# Reshaping a minibinder for an HPt domain

The target was an HPt domain-containing protein from Saccharomycetales.

Target sequence: MSTDTKQETLENSELINWVIFSELLLMDEDEEGFAQSLITTFVEQALGIFKEMDELLSKSSEKNDANLTKLSNLGHYLKGSAAALGLHKIQEECERIQNYGAKISDGFEQSEAAKNVQDWFDCCANALTEAKKYFKESGNLLSDYFDEDFFATSDEPDAEKDTEEPEEAKPEAQS

Starting binder sequence: RRRRRRRRRRRRRRLRQMIRAFLDDMRLRREEDDEGGEEDIEEAVAEIRSALRATRRAMRRSR

Co-folded model of the target and the binder:
């Protein structure tokens, strides 16, 4: 498959704002790997933010206004980073988290029905699920484009249990 | 010609530094409480995007 076909796949993807991302690629002209370094930094940031959000959403965490504001701030930071790299689907879900953490509804049925603090945490949780999905899809798309596994040294946000994966089950049952 | 190419490299270097500094700032704000409460994040993103577009336009014109 030609390099032009890989570019067309990325260019046509709804995960990436190609106008912005192509401008970043121009920055590689006299610094090889610049765009890849930004993606590496973004992946590290996103995984850290997702972990903090998971902690705030966990059953052991208190569901109060202060923690809801922390979710809003985390969403805002990741939204900014995603926007700078043209990762517009991740940007959109982070904006939802930012708004829900500030108790701002957005036309979705769940947020329009939100009445108490717990309802807003639930809205954030659903948006976080979507953010993680787009993060995985965007990271896989970019990994294919650059022929580099951007997830090689990091935990993935959706920690799959080893229930259905043959390699995890190991046919010899050695662990 | 050399001077124009050198100026373009300096501008690209500064822009790369600005983008990296922005991403580092997002990490630092996450580690500390947000001091601003302003929407300066949106302004910084818009500045980066504007600078990227201006750089692309300059490169096309210098053909």
């Amino acid at each position: 498959m030609s390099t032009d076909t890989k570019q067309e796949t990325l260019e046509n993807s709804e995960l990436i704002n190609w106008v912005i991302f192509s401008e970043l690629l121009l920055m590689d002209e006299d610094e090889e790997g610049f765009a890849q370094s930004l993606i590496t930094t973004f992946v590290e940031q996103a995984l850290g933010i997702f972990k903090e959000m998971d902690e705030l959403l966990s059953k052991s965490s208190e569901k109060n206004d202060a923690n809801l504001t922390k979710l809003s701030n985390l969403g805002h930071y990741l939204k900014g980073s995603a926007a700078a790299l043209g990762l517009h689907k991740i940007q959109e879900e982070c904006e939802r988290i930012q708004n829900y953490g500030a108790k701002i509804s957005d036309g979705f049925e769940q947020s329009e029905a939100a009445k108490n603090v717990q309802d807003w945490f639930d809205c954030c949780a659903n948006a976080l699920t979507e953010a993680k999905k787009y993060f995985k899809e965007s990271g896989n798309l970019l990994s294919d484009y650059f022929d580099e596994d951007f997830f090689a040294t990091s935990d993935e946000p959706d920690a799959e249990k080893d229930t259905e994966e043959p390699e995890e089950a190991k046919p010899e049952a050695q662990s | 010609r050399r001077r124009r190419r050198r100026r373009r490299r300096r501008r690209r270097r500064r822009l790369r530094q600005m983008i990296r500094a922005f991403l580092d700032d997002m990490r630092l704000r996450r580690e500390e409480d947000d001091e601003g409460g302003e929407e300066d994040i949106e302004e910084a993103v818009a500045e980066i995007r504007s600078a990227l577009r201006a750089t692309r336009r300059a490169m096309r014109r210098s053909r």

All structures and binding outcomes here were computed predictions, untested by experiment.

## Trial 1: E42Q and V45F

Both changes lay in binder helix 2. E42 had a hydrogen bond to target H76 and a salt bridge to target K79, while V45 rested on target G80 and A83.

The pair was predicted to diminish binding sharply, and the starting design remained the current lead. No reliable bound arrangement emerged. Losing the charge or crowding a close-fitting surface with phenylalanine could each have been responsible.

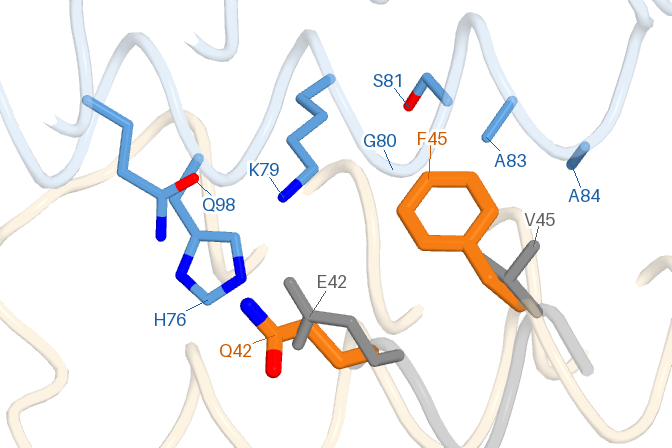
E42Q and V45F laid onto the earlier pose near target H76, K79, G80 and A83, with old side chains gray, new ones orange and target residues blue. Throughout, dashed lines are the polar contacts of just the one model drawn; the text counts only contacts that most of the models share.

## Trial 2: R12L

In binder helix 1, R12 lay against target M27 and formed a salt bridge with target D30.

Leucine brought a predicted gain and entered the current lead. It kept the M27 contact and reached target E29, which also gained a salt bridge from binder R8. A nonpolar side chain probably suited the methionine, with R8 supplying charge pairing nearby.

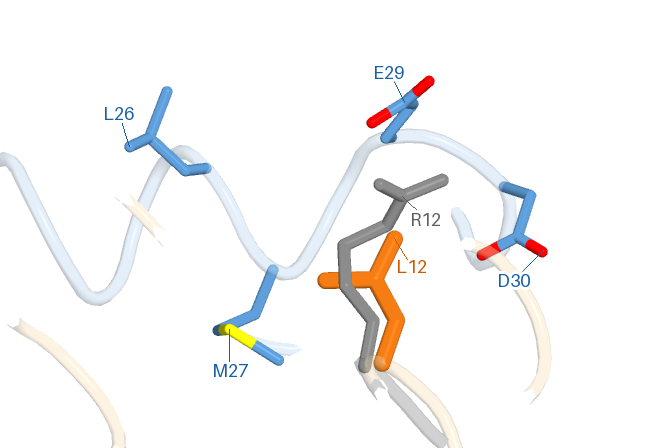
R12L beside target M27, E29 and D30.

## Trial 3: R29F

Binder R29, late in helix 1, leaned on target Y77.

Phenylalanine was predicted to destabilize the complex severely and was dropped. The binder could not be placed with confidence, so no contacts were available to explain the loss.

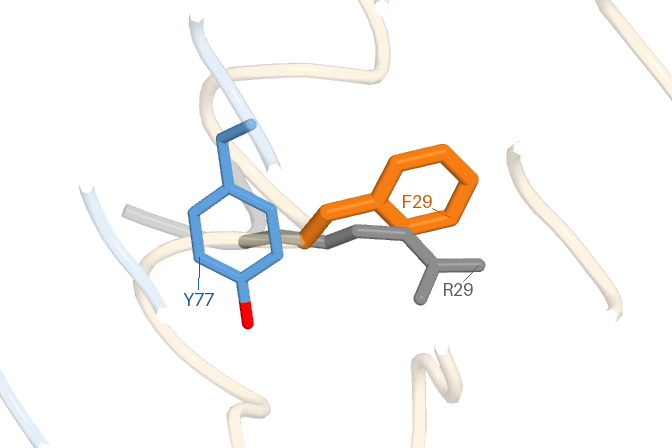
R29F beside target Y77.

## Trial 4: R8P and V45I

Binder R8 in helix 1 paired with target E29, and V45 in helix 2 sat against target G80.

A large predicted loss followed, and neither change was kept. P8 made no lasting contact, and binder L12, L52 and M59 lost some packing, although I45 touched target A83 as well as G80. Proline may have disturbed the helix besides removing the salt bridge, or isoleucine's bulk may have shifted the binder.

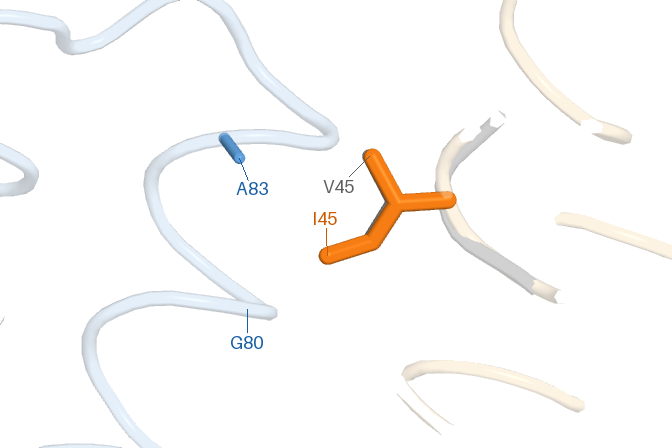
V45I beside target G80 and A83.

## Trial 5: L12R and R14E

In binder helix 1, L12 touched target M27 and E29, whereas R14 had no consistent partner.

These changes were predicted to diminish binding, so the current lead stood. R12 recovered its salt bridge to target D30, but binder R8 lost its bridge to target E29. This mirrored trial 2, though adding a glutamate near an acidic target loop may also have hurt.

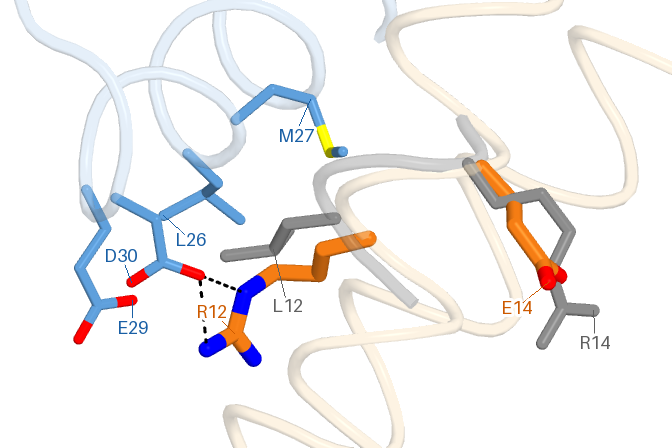
L12R and R14E with target M27, E29 and D30.

## Trial 6: R30W

Binder R30, toward the end of helix 1, stretched across target G48, I49, L74 and Y77 and formed a salt bridge with target E52.

The result was a predicted loss, and arginine stayed. Tryptophan covered much the same patch but no longer engaged E52, suggesting that arginine's combination of a long hydrocarbon stem and a charged tip was useful in this design.

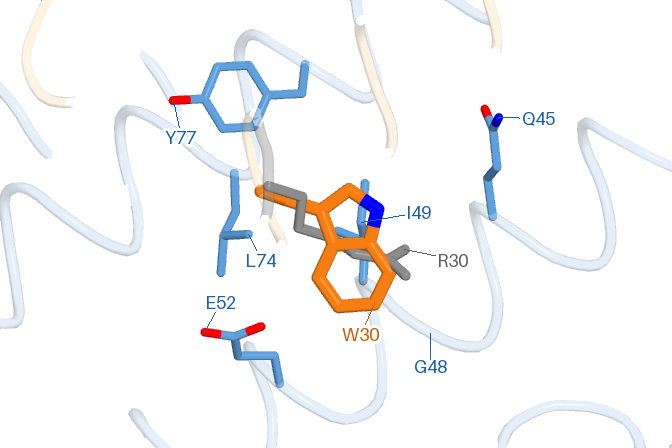
R30W among target G48, I49, E52, L74 and Y77.

## Trial 7: L23F, D34E and R49H

Binder L23 in helix 1 contacted target L38, T41 and S81, with a backbone hydrogen bond to target Q45. Loop residue D34 grazed target N73 and Y77. R49 in helix 2 touched target I20 and hydrogen-bonded to the backbone of target A83.

Together the changes were predicted to boost binding, and all joined the current lead. F23 kept leucine's contacts and added target F42, A84 and L85. E34 made a backbone hydrogen bond to target Y77, and H49 preserved arginine's contacts. Better filling of a largely hydrophobic pocket was a plausible contributor, but no change was tested alone.

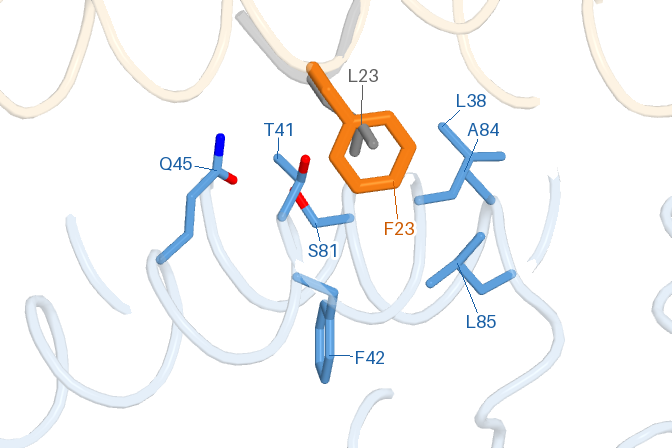
L23F among target L38, T41, F42, S81, A84 and L85.

## Trial 8: R9V, F22I and E35L

In binder helix 1, R9 brushed target D30 and F22 covered target G80 and A84. Loop residue E35 skimmed target T69, N73 and Y77.

The combination was predicted to destabilize the complex greatly and was discarded. L35 settled against target N73, but V9 and I22 had no stable contacts, and binder R8 and L12 lost their hold. Isoleucine may have been too short to replace the ring, although the effects could not be separated.

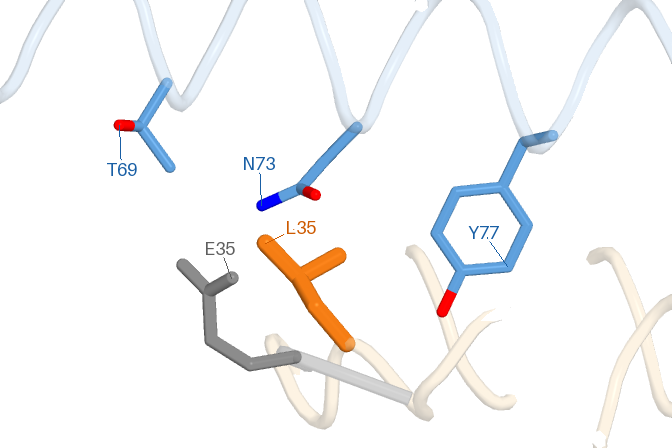
E35L near target T69, N73 and Y77.

## Trial 9: M59Y

Binder M59, near the end of helix 2, rested on target L26.

Predicted binding was essentially unchanged, and methionine was retained. Tyrosine only grazed target L26 and E29, suggesting that close packing at this edge mattered little.

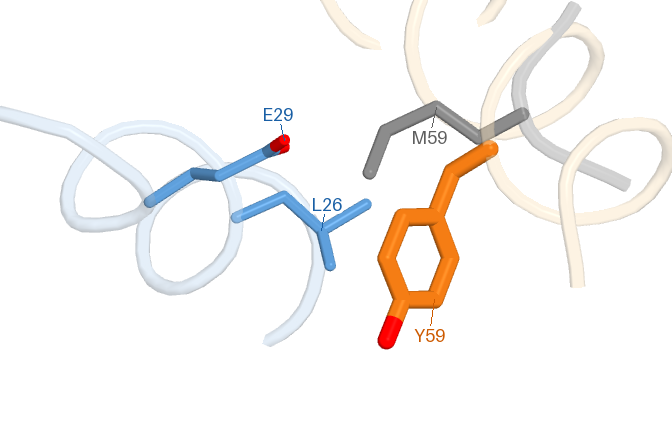
M59Y near target L26 and E29.

## Trial 10: E34R and I48M

E34 in the binder loop hydrogen-bonded through its backbone to target Y77, while I48 in helix 2 scarcely reached target A84.

The pair was neutral in the prediction and was not adopted. R34 kept the hydrogen bond, as expected of a backbone interaction. M48 made fuller contact with A84 without evident benefit.

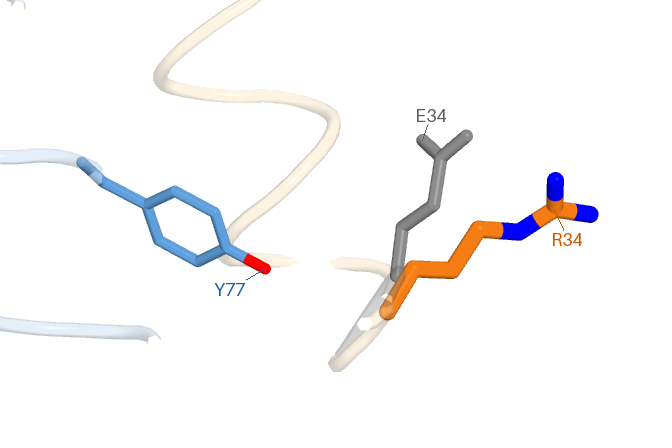
E34R beside target Y77.

## Trial 11: G36P and E38N

Within the binder loop, G36 had no persistent contact, while E38 touched target H76 and hydrogen-bonded to target Q98.

These changes were predicted to stabilize the complex and passed into the current lead. P36 nestled against target N73, H76 and Y77, and binder M26, E35 and V45 gained packing, though N38 only brushed H76. Proline may have stiffened the loop while adding a nonpolar surface, but its share of the gain was not isolated.

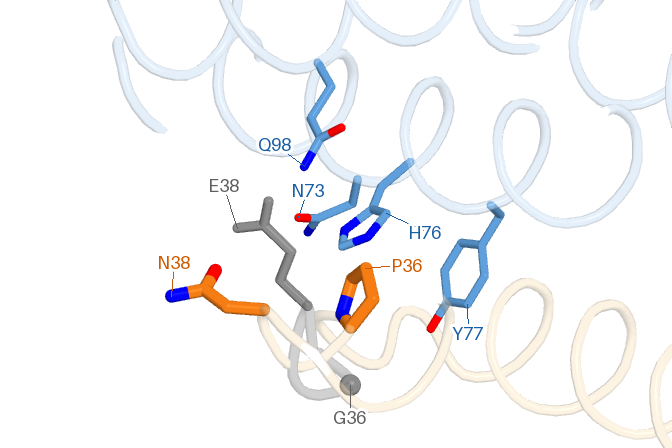
G36P and E38N with target N73, H76, Y77 and Q98.

## Trial 12: R29F

In the current lead, binder R29 still lay against target Y77.

Phenylalanine gave a predicted loss and was rejected. It touched Y77 and added a backbone hydrogen bond to it, but binder E42 lost target H76, which binder N38 picked up, and binder V45 lost target A84. The rigid ring may have displaced neighboring contacts that flexible arginine allowed.

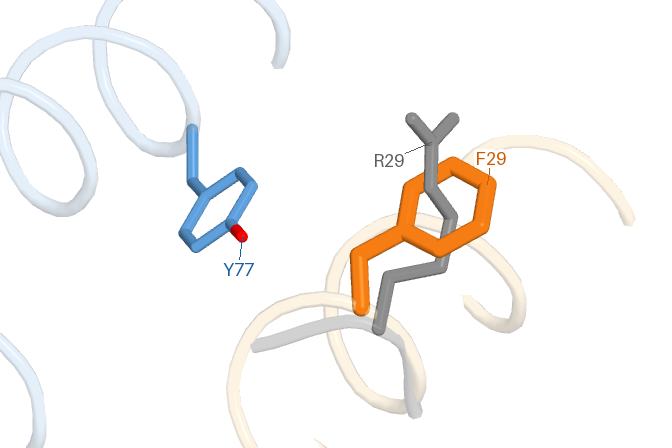
R29F next to target Y77.

## Trial 13: M26Q, R29F and M59Y

Binder M26 and R29 in helix 1 both touched target Y77, and M59 in helix 2 met target L26 and E29.

The set was predicted to diminish binding, leaving the current lead in place. Q26 hydrogen-bonded to target S81 and the Y77 backbone, F29 stayed on Y77, and Y59 merely skimmed E29. Since R29F alone had produced a loss, it could have accounted for this one.

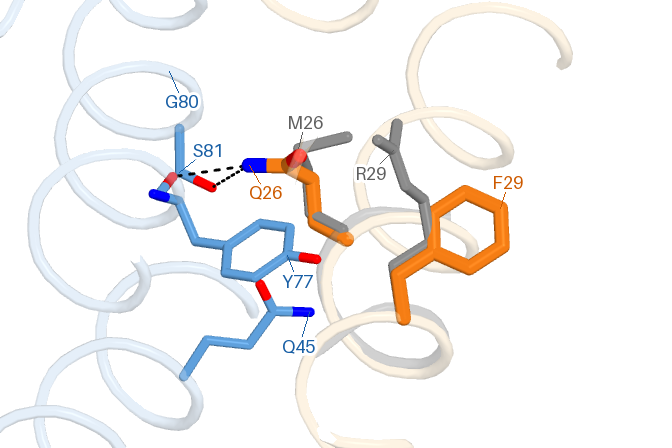
M26Q and R29F near target Y77 and S81.

## Trial 14: I41Y

Binder I41, early in helix 2, fitted against target H76 and Y77.

The predicted loss was large, and isoleucine stayed. Tyrosine touched the same residues, but binder E42 lost its hydrogen bond to H76, and binder F23 and E35 lost target F42 and N73, respectively. The larger ring probably wedged the surfaces out of alignment.

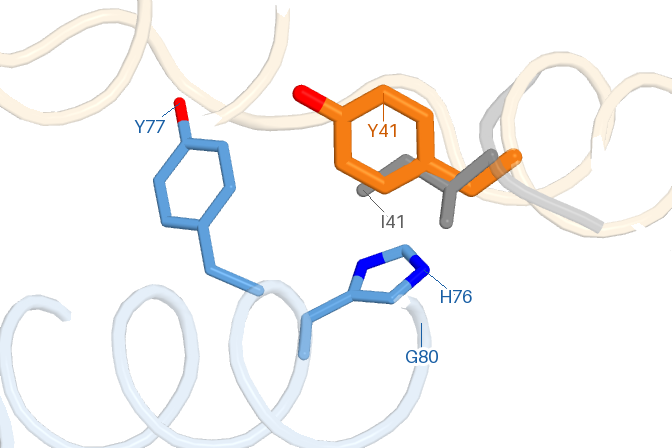
I41Y beside target H76, Y77 and G80.

## Trial 15: R27E and R30W

In binder helix 1, R27 lightly touched target Q45, while R30 lay on target I49, L74 and Y77 and paired with target E52.

Predicted binding hardly moved, and neither change was carried forward. E27 remained marginal, and W30 added target G48 while giving up the salt bridge. That bridge thus seemed dispensable here. The contacts did not reveal whether R27E or the changes adopted since trial 6 made the difference.

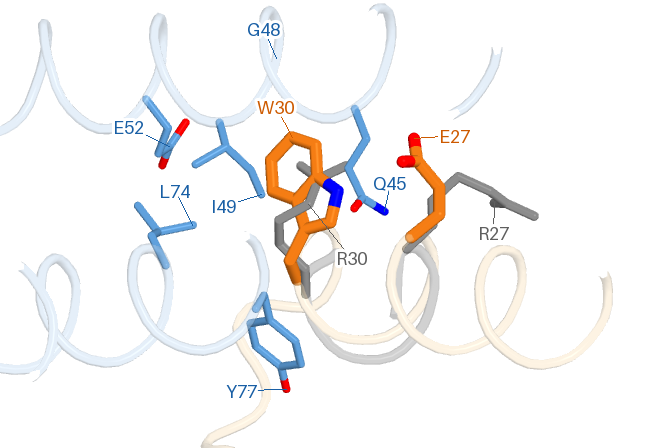
R27E and R30W with target Q45, G48, I49, E52, L74 and Y77.

## Trial 16: M26Q, R29F and T55A

Binder M26 and R29 in helix 1 contacted target Y77, and T55 in helix 2 touched target M27.

This combination was predicted to destabilize the complex and was set aside. Q26 again hydrogen-bonded to target S81 and the Y77 backbone, F29 remained on Y77, and A55 lost M27. As in trials 12 and 13, binder V45 left target A84, pointing to R29F as a likely contributor.

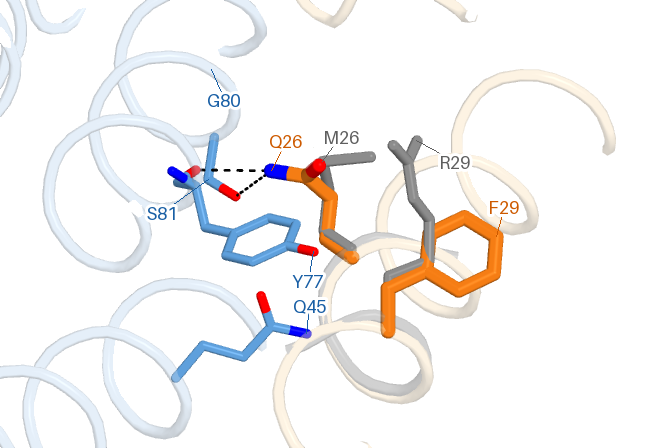
M26Q and R29F with target Q45, Y77, G80 and S81.

## The best design and what the target favored

The design from trial 11 was best overall, with a large predicted gain over the start. It carried R12L, L23F, D34E, G36P, E38N and R49H.

Final binder sequence: RRRRRRRRRRRLRRLRQMIRAFFDDMRLRREEDEEPGNEDIEEAVAEIHSALRATRRAMRRSR

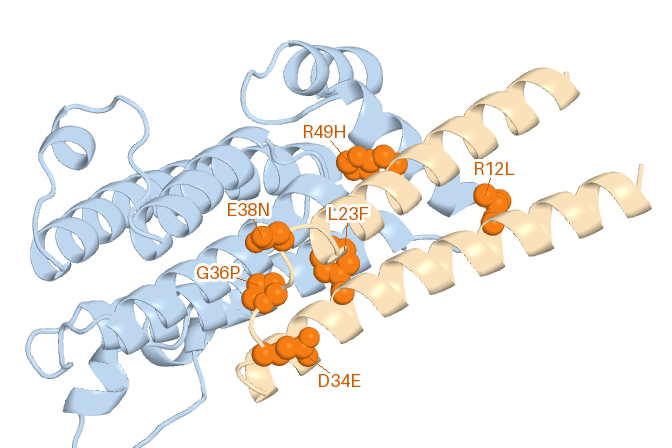
The final complex, with the target pale blue, the binder pale orange and side chains that differ from the start as orange spheres.

The predictions favored a nonpolar center bordered by complementary charges. Binder F23 filled the pocket around target L38, F42 and L85, while F22 and a compact V45 covered target G80 and A84. Leucine was preferred to arginine at binder position 12, beside target M27, with binder R8, R16 and R20 pairing with the target's acidic E29 to E31 stretch. Around target H76 and Y77, the favored binder had a flexible R29, a loop proline at 36, an aliphatic I41 and an acidic E42 reaching target K79. Support for R8, F22, F23, P36, E42 and V45 came only from combined changes, and R16 and R20 were never varied.

The predictions argued against aromatic rings at binder positions 29 and 41 and, less certainly, against extra bulk at 45 or proline at 8. Tryptophan at 30 and tyrosine at 59 offered no advantage. Overall, they favored side chains that added packing while leaving the rest of the interface seated.